Biochemist: The target is the competence protein ComFB from Gammaproteobacteria, possibly one domain of it, and the binder is an antibody Fv. Residues are numbered sequentially along each chain.

Target sequence: MVLRDTFMFEYEPTFSTDDLLNVSEVIVLSEIERLRQENHPDLPQTDIGLQDVAAIALNNMPPKYICSPIDKASPGEELRKEMDDLRRYARRQILKAIKRVKAHPHD

Starting design, heavy-chain then light-chain: VH: QVQLQQPGAELVKPGASVKLSCKASGYSFLFFDMHWVKQRPGRGLEWIGRIEPYKDDTKYNEKFKSKATLTVDKPSSTAYMQLSSLTSEDSAVYYCARDLDGLLLRLDYWGQGTTVTVSS VL: QAVVTQESALTTSPGETVTLTCRSSTGAVTTSNGANWVQEKPDHLFTGLIGGTSNRFPGVPARFSGSLIGNKAALTITGAQTEDEAIYFCALGFDDVAVFGGGTKLTVL

Backbone model:
């Protein structure tokens, strides 16, 4: 993670975190990429702008962690339904973030 | 499968307060706004306000700002509306309704309503 | 405050197409108002039909459609059925608040 390259942390994990996944983060980044490929008119074009949108949206999302490789690869029906609801909520947060970044650009 | 359960009736005295409940099931309660709506006989519908359960964020119709207080209990997936200083003008049916989209108004599922009767 | 106006009553027949309208006192209705159409049947049974102007909720029959016509939101029932006899409310969003219309009593004879 880029933050680890710029900060001194006392302890680094020696156990594997490869299967530890925050579904909310995956959903938000995926939805922003979809809007980018669709040429959404208000979406920032720069990495800094996209990161601002992502950060605002993610800070308004509940965390949703999963650790199961089976659930990651083939979610059950209940997890899929919850992911659909979470995706809807994420889209709401992204659209709010886009409006905020447009109103208060970094430049 | 989505259900919003409200008690059928509340009989209350003028000047008292009442707390109306709306128990949600069949969906992810935290991710959808809950709206409250008042219906008096022959007078259509009045929007009272809404609450976003995850953040406890509220917005009220100015007319109801000093009358209604919206809250949620996240563990029980229950939304509440407290009505204070009751008068006969508060006698009505009160509905909770789920909003699919916090940016646009998309009230899809409604409770059956609680009839509040304010009488001495 | 905005006033939302609907026809008070409309009459149609089974198989006919009927259009209900929803007007705003503040100007033309746009997609930003997110028109929401709700059906009330006897004993206070409310069901959402259309949200976000034109998006039909799951399970709502395809004969119901939402649109903007001129400066108004519209609910069109294509091929009305006797069970469509009900009161239809529209709600319009204005920033963070919602305003309901007075409702249209639809009679199907």
């Amino acid at each position: 993670m880029v933050l680890r390259d710029t900060f001194m942390f006392e302890y680094e994990p020696t156990f594997s975190t490869d299967d530890l996944l925050n579904v909310s983060e995956v959903i938000v980044l995926s939805e922003i990429e979809r809007l980018r490929q669709e040429n959404h008119p208000d979406l920032p074009q720069t990495d800094i702008g996209l990161q601002d949108v992502a950060a605002i949206a993610l800070n308004n999302m509940p965390p949703k962690y999963i650790c199961s490789p089976i659930d990651k690869a083939s979610p059950g029906e209940e997890l899929r339904k919850e992911m659909d609801d979470l995706r809807r909520y994420a889209r709401r947060q992204i659209l709010k973030a886009i409006k905020r970044v447009k109103a208060h650009p970094h430049d | 499968q989505v259900q919003l359960q409200q008690p059928g009736a509340e009989l209350v005295k003028p000047g008292a307060s009442v707390k109306l409940s709306c128990k949600a099931s069949g969906y992810s309660f935290l991710f959808f706004d809950m709206h409250w709506v008042k219906q008096r006989p022959g007078r259509g519908l009045e929007w009272i306000g809404r609450i976003e359960p995850y953040k406890d964020d509220t917005k009220y119709n100015e007319k109801f700002k000093s009358k209604a207080t919206l809250t949620v209990d996240k563990p029980s997936s229950t939304a509440y509306m407290q009505l204070s200083s009751l008068t006969s003008e508060d006698s009505a049916v009160y509905y909770c309704a789920r909003d699919l989209d916090g940016l646009l108004l998309r009230l899809d599922y409604w409770g059956q309503g609680t009839t509040v009767t304010v009488s001495s | 405050q905005a006033v939302v106006t609907q026809e008070s009553a409309l009459t149609t027949s089974p198989g006919e197409t009927v259009t209900l309208t929803c007007r705003s006192s503040t100007g033309a209705v746009t997609t930003s108002n997110g028109a929401n159409w709700v059906q009330e049947k006897p004993d206070h049974l409310f069901t959402g039909l259309i949200g976000g102007t034109s998006n039909r909720f799951p399970g709502v029959p395809a004969r119901f459609s939402g649109s903007l016509i001129g400066n108004k939101a519209a609910l069109t029932i294509t091929g009305a059925q006797t069970e469509d006899e009900a009161i239809y409310f529209c709600a319009l969003g204005f920033d963070d608040v919602a305003v309901f219309g007075g409702g249209t009593k639809l009679t199907v004879l």

How does this starting design sit?

Structural biologist: Every structure and outcome here is computed from modelled complexes of target and binder, not measured. In the model, the heavy-chain makes all the listed contacts, mostly with helical target residues. From CDR-H1, Ser28 hydrogen-bonds to the target's Asp85, Phe31 rests against Pro62, Asp85, Leu86 and Tyr89, and Asp33 forms a salt bridge with Arg92. From CDR-H2, Glu52 also pairs with Arg92, while Tyr54 and Lys55 reach Pro62 and Asn60. From CDR-H3, Leu100 covers Arg88 and Leu103 meets Arg92, Leu95 and Lys96. This is the first incumbent.

Biochemist: Take two heavy-chain mutations together: phenylalanine 32 to glutamate in CDR-H1 and glutamate 52 to isoleucine in CDR-H2. What happens to affinity?

Structural biologist: It is predicted to decrease, so the incumbent stays. Phe32 had lain against Asp85 and Arg88, and Glu52 had bonded to Tyr89 and Arg92. The model places neither replacement reliably. One likely reason is charge: isoleucine cannot pair with Arg92, and Glu32 would sit near acidic Asp85.

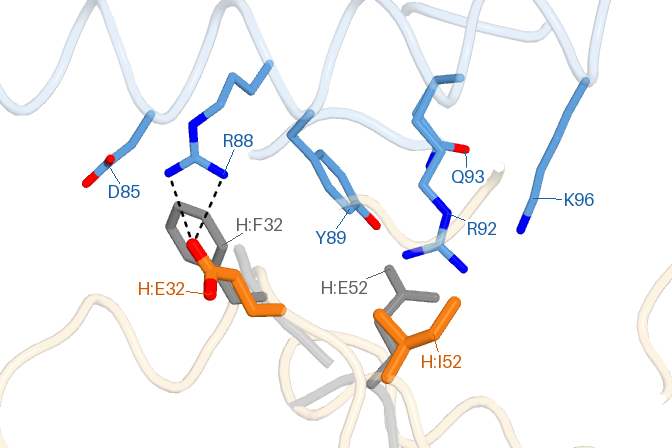
Heavy-chain phenylalanine 32 to glutamate and glutamate 52 to isoleucine near target Asp85, Arg88, Tyr89 and Arg92, with old side chains gray, new ones orange and target residues blue. The close-ups each come from a single predicted structure, whose polar contacts are dashed; a bond that most other predictions lack is treated as absent in the text.

Biochemist: Would glutamate 52 to tyrosine plus lysine 55 to serine, both in heavy-chain CDR-H2, make the binder better?

Structural biologist: Probably not; it is predicted to be far worse, and the incumbent stands. Glu52 loses its charge again, and Lys55 gives up a side chain that had hydrogen-bonded to Asn60 and Gln93. Serine is probably too short to replace it, though the two effects can't be separated, and the new contacts are too uncertain to read.

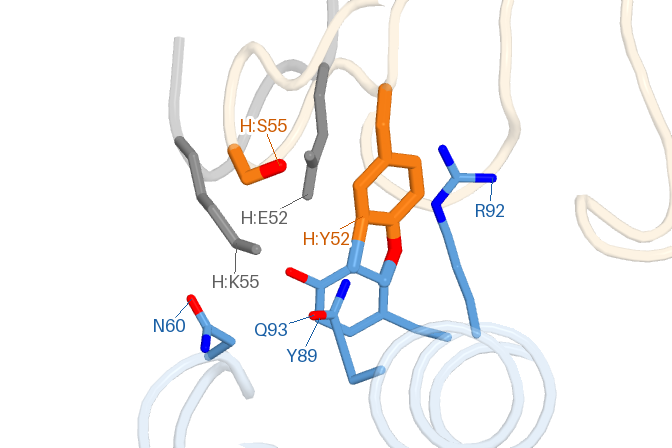
Heavy-chain glutamate 52 to tyrosine and lysine 55 to serine near target Asn60, Tyr89, Arg92 and Gln93.

Biochemist: Does glycine 102 to leucine, in heavy-chain CDR-H3, weaken or strengthen binding?

Structural biologist: It weakens it, by prediction, and is not kept. Gly102 had only grazed Arg92, so little direct contact was at stake. Leu102 has no dependable placement; perhaps the loop has little tolerance for a side chain here.

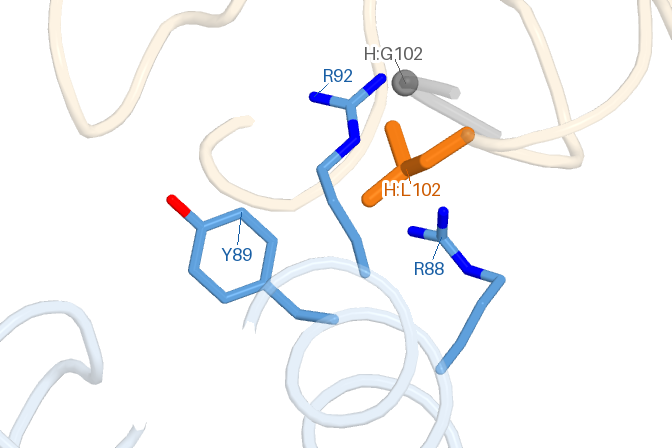
Heavy-chain glycine 102 to leucine near target Arg88, Tyr89 and Arg92.

Biochemist: True or false: tyrosine 27 to histidine with serine 28 to tyrosine, in heavy-chain CDR-H1, makes a weaker binder?

Structural biologist: True, as predicted; the incumbent is unchanged. Tyr27 had made only marginal contact with Asp85, whereas Ser28 had held Asp85 through both its backbone and its side chain. With neither new residue modelled convincingly, the contacts don't say which mutation does the harm.

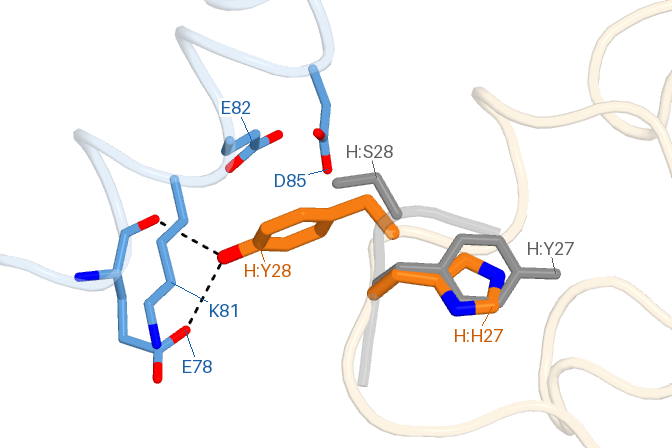
Heavy-chain tyrosine 27 to histidine and serine 28 to tyrosine near target Glu78, Lys81, Glu82 and Asp85.

Biochemist: Now a single mutation, heavy-chain glutamate 52 to glutamine. How does it affect affinity?

Structural biologist: Affinity is predicted to decrease, and the candidate is dropped. Glutamine is close to glutamate in size but neutral, so it cannot form the salt bridge with Arg92. That loss of charge is the likely cause, although the model gives Gln52 no trustworthy position.

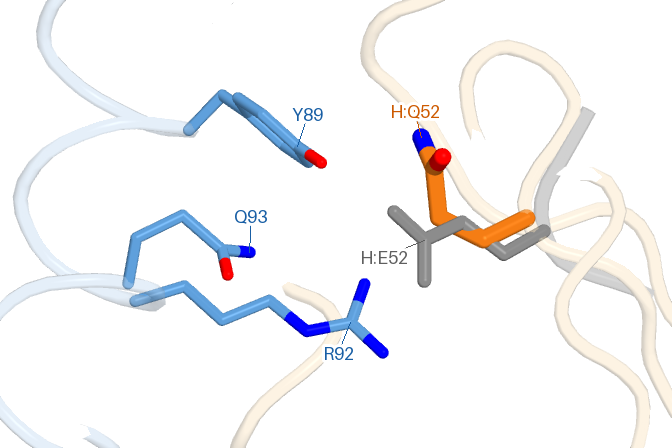
Heavy-chain glutamate 52 to glutamine near target Tyr89, Arg92 and Gln93.

Biochemist: Would glycine 102 to glutamine, in heavy-chain CDR-H3, improve the binder?

Structural biologist: Probably not; it is predicted to be worse, so Gly102 remains. The polar side chain gains no clear partner, and its placement is unsettled. Leucine did no better here, so added bulk may matter more than polarity.

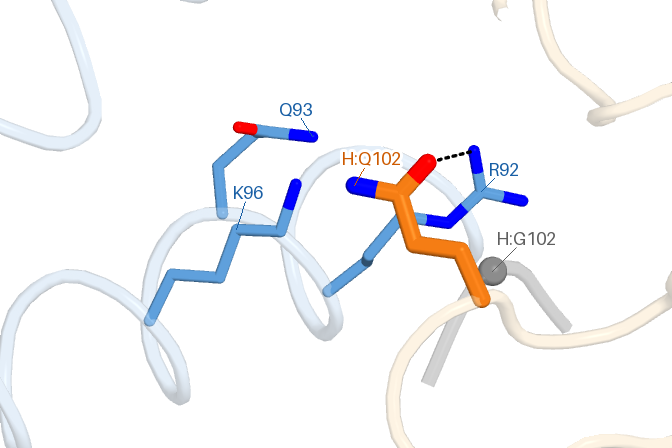
Heavy-chain glycine 102 to glutamine near target Arg92, Gln93 and Lys96.

Biochemist: Does phenylalanine 31 to tyrosine, in heavy-chain CDR-H1, weaken or strengthen binding?

Structural biologist: It strengthens it, by prediction, and becomes the new incumbent. Tyr31 keeps all of Phe31's contacts with Pro62, Asp85, Leu86 and Tyr89, and adds a hydrogen bond to Glu82. The added hydroxyl probably helps by giving an acidic neighbor a polar partner without losing the aromatic ring.

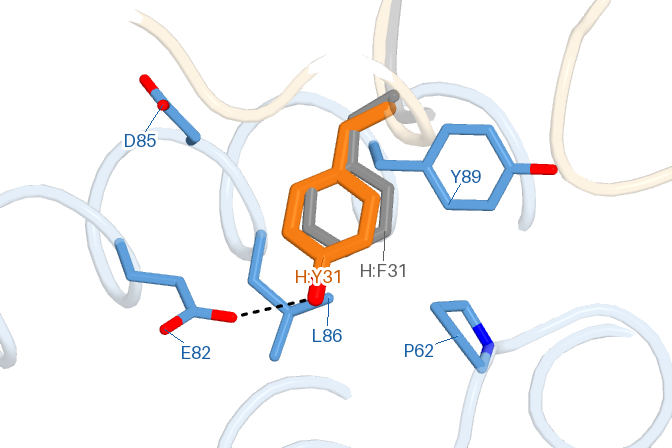
Heavy-chain phenylalanine 31 to tyrosine near target Pro62, Glu82, Asp85, Leu86 and Tyr89.

Biochemist: On that background, true or false: leucine 100 to glycine, in heavy-chain CDR-H3, makes a weaker binder?

Structural biologist: True, according to the prediction, and Leu100 is retained. Leucine had covered Arg88; glycine, with no side chain, leaves only a trace of that contact. Heavy-chain Tyr54 also loses its packing on Tyr89. The lost bulk probably accounts for much of the decline.

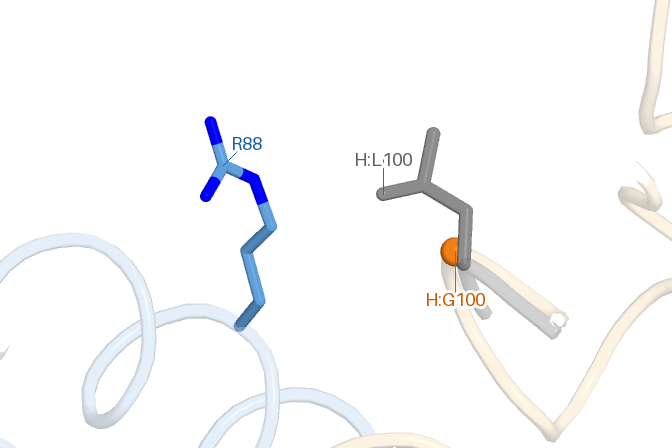
Heavy-chain leucine 100 to glycine near target Arg88.

Biochemist: What do aspartate 33 to threonine in CDR-H1 and leucine 100 to serine in CDR-H3, both heavy-chain, do to affinity?

Structural biologist: A large decrease is predicted, and neither is carried forward. Asp33's salt bridge with Arg92 disappears, and Ser100 hardly reaches Arg88. Glu52 gains a salt bridge with Lys96 but loses its contacts with Tyr89. Threonine's lack of charge and serine's small size both plausibly contribute; their shares are unknown.

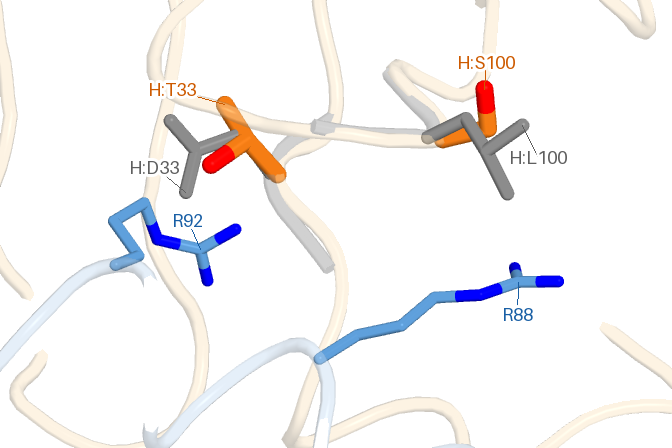
Heavy-chain aspartate 33 to threonine and leucine 100 to serine near target Arg88 and Arg92.

Biochemist: Would phenylalanine 32 to valine, in heavy-chain CDR-H1, make the binder better?

Structural biologist: Probably not; the prediction is worse, and Phe32 stays. Its ring had spanned Asp85 and Arg88, while Val32 holds no steady contact with the target. Valine is hydrophobic too, but smaller and not aromatic, which likely leaves this spot underfilled. Tyr31's new packing on Glu82 doesn't compensate.

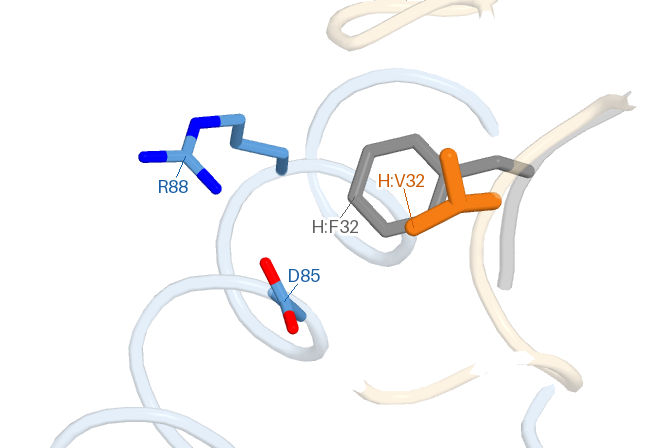
Heavy-chain phenylalanine 32 to valine near target Asp85 and Arg88.

Biochemist: Does glutamate 52 to glutamine, paired with leucine 100 to tyrosine in the heavy-chain, weaken or strengthen binding?

Structural biologist: It is predicted to weaken it, leaving the incumbent in place. Tyr100 keeps the packing on Arg88 and adds a hydrogen bond. Gln52 still packs on Tyr89 but loses the hydrogen bond there and the salt bridge with Arg92. The missing charge is a plausible cause, though this pair doesn't isolate it.

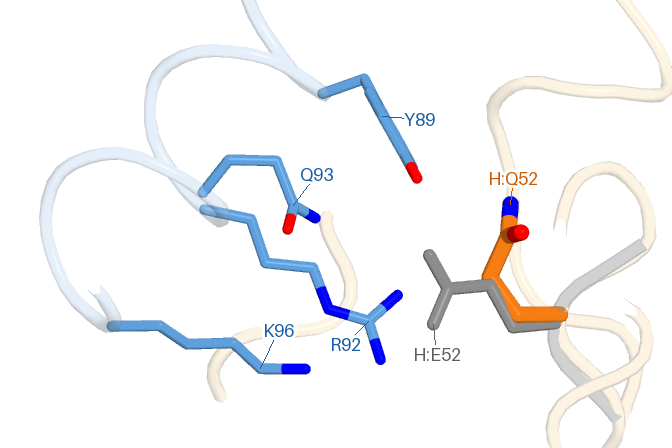
Heavy-chain glutamate 52 to glutamine near target Tyr89, Arg92, Gln93 and Lys96.

Biochemist: True or false: glycine 102 to tryptophan, in heavy-chain CDR-H3, makes a weaker binder?

Structural biologist: True, by prediction, so glycine stays. Trp102 does pack on Arg92 and Lys96, but neighboring Leu103 loses its own packing on those same two residues. The large ring seems to displace existing contacts rather than add to them.

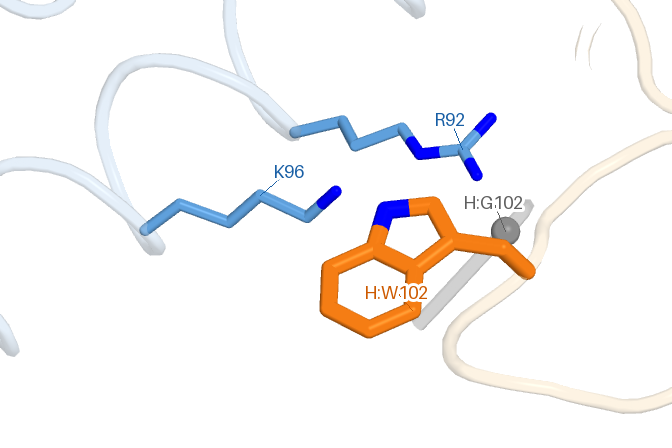
Heavy-chain glycine 102 to tryptophan near target Arg92 and Lys96.

Biochemist: Next, serine 28 to threonine in CDR-H1 with tyrosine 54 to leucine in CDR-H2, both heavy-chain. What is the effect on affinity?

Structural biologist: Affinity is predicted to increase, and both mutations enter the new incumbent. Thr28 repeats Ser28's contacts with Asp85. Leu54 keeps the packing on Pro62 and Tyr89 but gives up Met61, including a hydrogen bond to its backbone. A hydrophobic side chain suits Pro62 and Tyr89, yet the contacts alone don't explain the gain or assign credit.

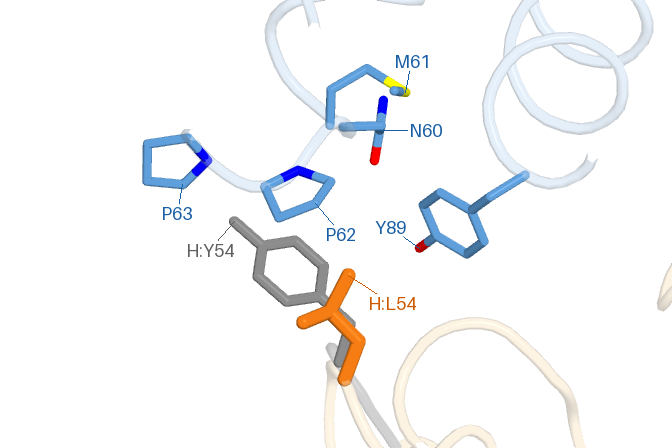
Heavy-chain tyrosine 54 to leucine near target Asn60, Met61, Pro62 and Tyr89.

Biochemist: From there, would threonine 28 to tyrosine plus leucine 30 to arginine, in heavy-chain CDR-H1, make the binder better?

Structural biologist: Probably, yes; the prediction favors it, and it becomes the incumbent. Tyr28 hydrogen-bonds to Glu78, packs on Lys81, Glu82 and Asp85, and keeps its backbone bond to Asp85. Leu30 had no steady contact; Arg30 forms a salt bridge with Glu82. Tyr31 shifts toward Glu82, away from Pro62 and Tyr89. Positive charge beside an acidic patch is a likely benefit, but the pair shares the credit.

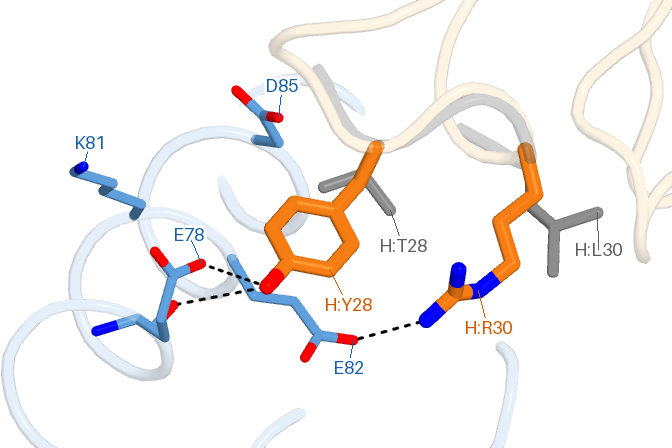
Heavy-chain threonine 28 to tyrosine and leucine 30 to arginine near target Glu78, Lys81, Glu82 and Asp85.

Biochemist: Does tyrosine 28 to histidine with phenylalanine 32 to tyrosine, again in heavy-chain CDR-H1, weaken or strengthen binding?

Structural biologist: It weakens it greatly, by prediction, and is set aside. His28 keeps the packing but loses the hydrogen bonds to Glu78, a probable cost. Tyr32 keeps Phe32's contacts and even adds a hydrogen bond to Asp85, so the contacts don't fully explain so large a drop.

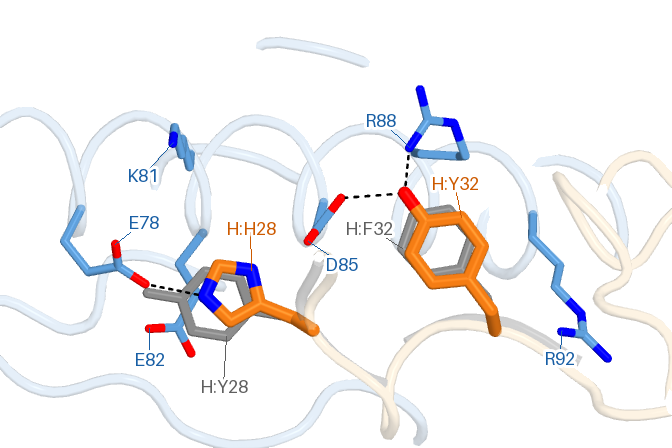
Heavy-chain tyrosine 28 to histidine and phenylalanine 32 to tyrosine near target Glu78, Glu82, Asp85 and Arg88.

Biochemist: True or false: aspartate 101 to tryptophan, in heavy-chain CDR-H3, makes a weaker binder?

Structural biologist: True, and the predicted loss is large, so Asp101 remains. Aspartate had only brushed Arg92, whereas Trp101 packs on Leu95. That new contact evidently doesn't pay; swapping a small acid for a bulky ring near basic Arg92 may be the trouble.

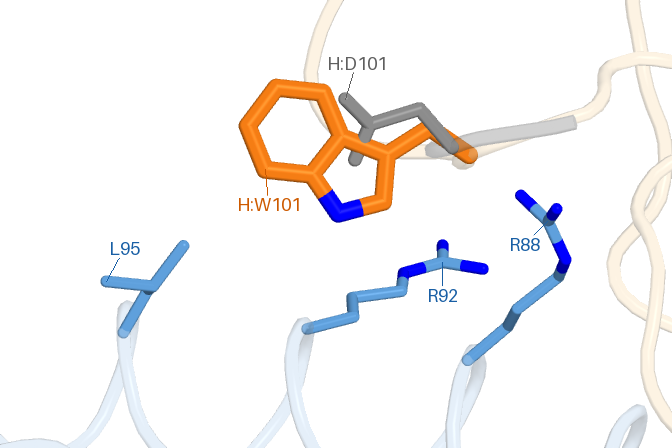
Heavy-chain aspartate 101 to tryptophan near target Arg88, Arg92 and Leu95.

Biochemist: And phenylalanine 32 to tyrosine with glutamate 52 to glutamine, in the heavy-chain: what happens to affinity?

Structural biologist: A large decrease is predicted, and the incumbent holds. Phe32 had packed on Asp85 and Arg88, and Glu52 had bonded to Tyr89 and Arg92. Neither replacement settles in the model. Losing the negative charge opposite Arg92 is again the likeliest factor, with Tyr32's share unresolved.

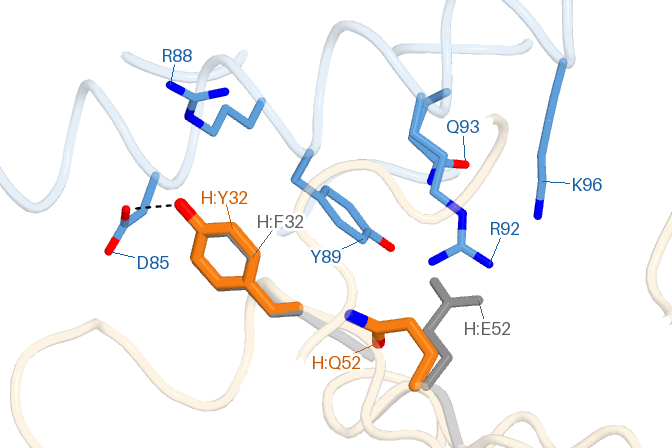
Heavy-chain phenylalanine 32 to tyrosine and glutamate 52 to glutamine near target Asp85, Arg88, Tyr89 and Arg92.

Biochemist: Which design is the overall best, then?

Structural biologist: The incumbent carrying Tyr28, Arg30, Tyr31 and Leu54 in the heavy-chain. It is predicted to be far better than the start, with a confidently modelled interface, though real binding is unknown.

Final design, heavy-chain then light-chain: VH: QVQLQQPGAELVKPGASVKLSCKASGYYFRYFDMHWVKQRPGRGLEWIGRIEPLKDDTKYNEKFKSKATLTVDKPSSTAYMQLSSLTSEDSAVYYCARDLDGLLLRLDYWGQGTTVTVSS VL: QAVVTQESALTTSPGETVTLTCRSSTGAVTTSNGANWVQEKPDHLFTGLIGGTSNRFPGVPARFSGSLIGNKAALTITGAQTEDEAIYFCALGFDDVAVFGGGTKLTVL

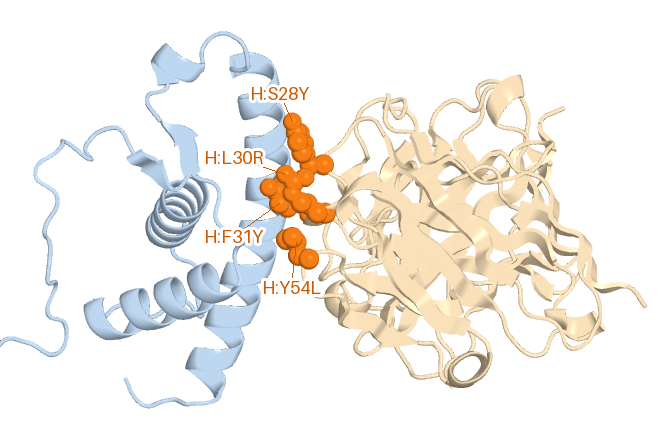
The whole final complex, with the target pale blue, the binder pale orange and the side chains that differ from the start as orange spheres.

Biochemist: So what does this target want from a binder?

Structural biologist: The predictions favor matching its charges. Near the target's Glu78, Glu82 and Asp85, they favor hydrogen-bonding aromatics at heavy-chain 28 and 31 and a positive charge at 30. Tyr31 earns its credit alone; Tyr28 won only alongside Arg30, and lost earlier alongside His27.

Opposite Arg92, keep acids at 33 and 52. Every neutral replacement tried at 52 lost, including glutamine alone; threonine at 33 was tested only with another mutation. Keep phenylalanine at 32 over Arg88: valine alone lost, while glutamate and tyrosine lost in pairs. At 100, leucine's bulk is favored over glycine, with serine and tyrosine less clear.

Leu54 suits Pro62 and Tyr89, though its gain came alongside Thr28. Lys55 reaches Asn60 and is best left alone, on thinner evidence. Leu103 covers Arg92, Leu95 and Lys96, so avoid crowding it: leucine, glutamine and tryptophan all lost at Gly102, as did tryptophan at Asp101. A new contact is worth little if it costs an established one.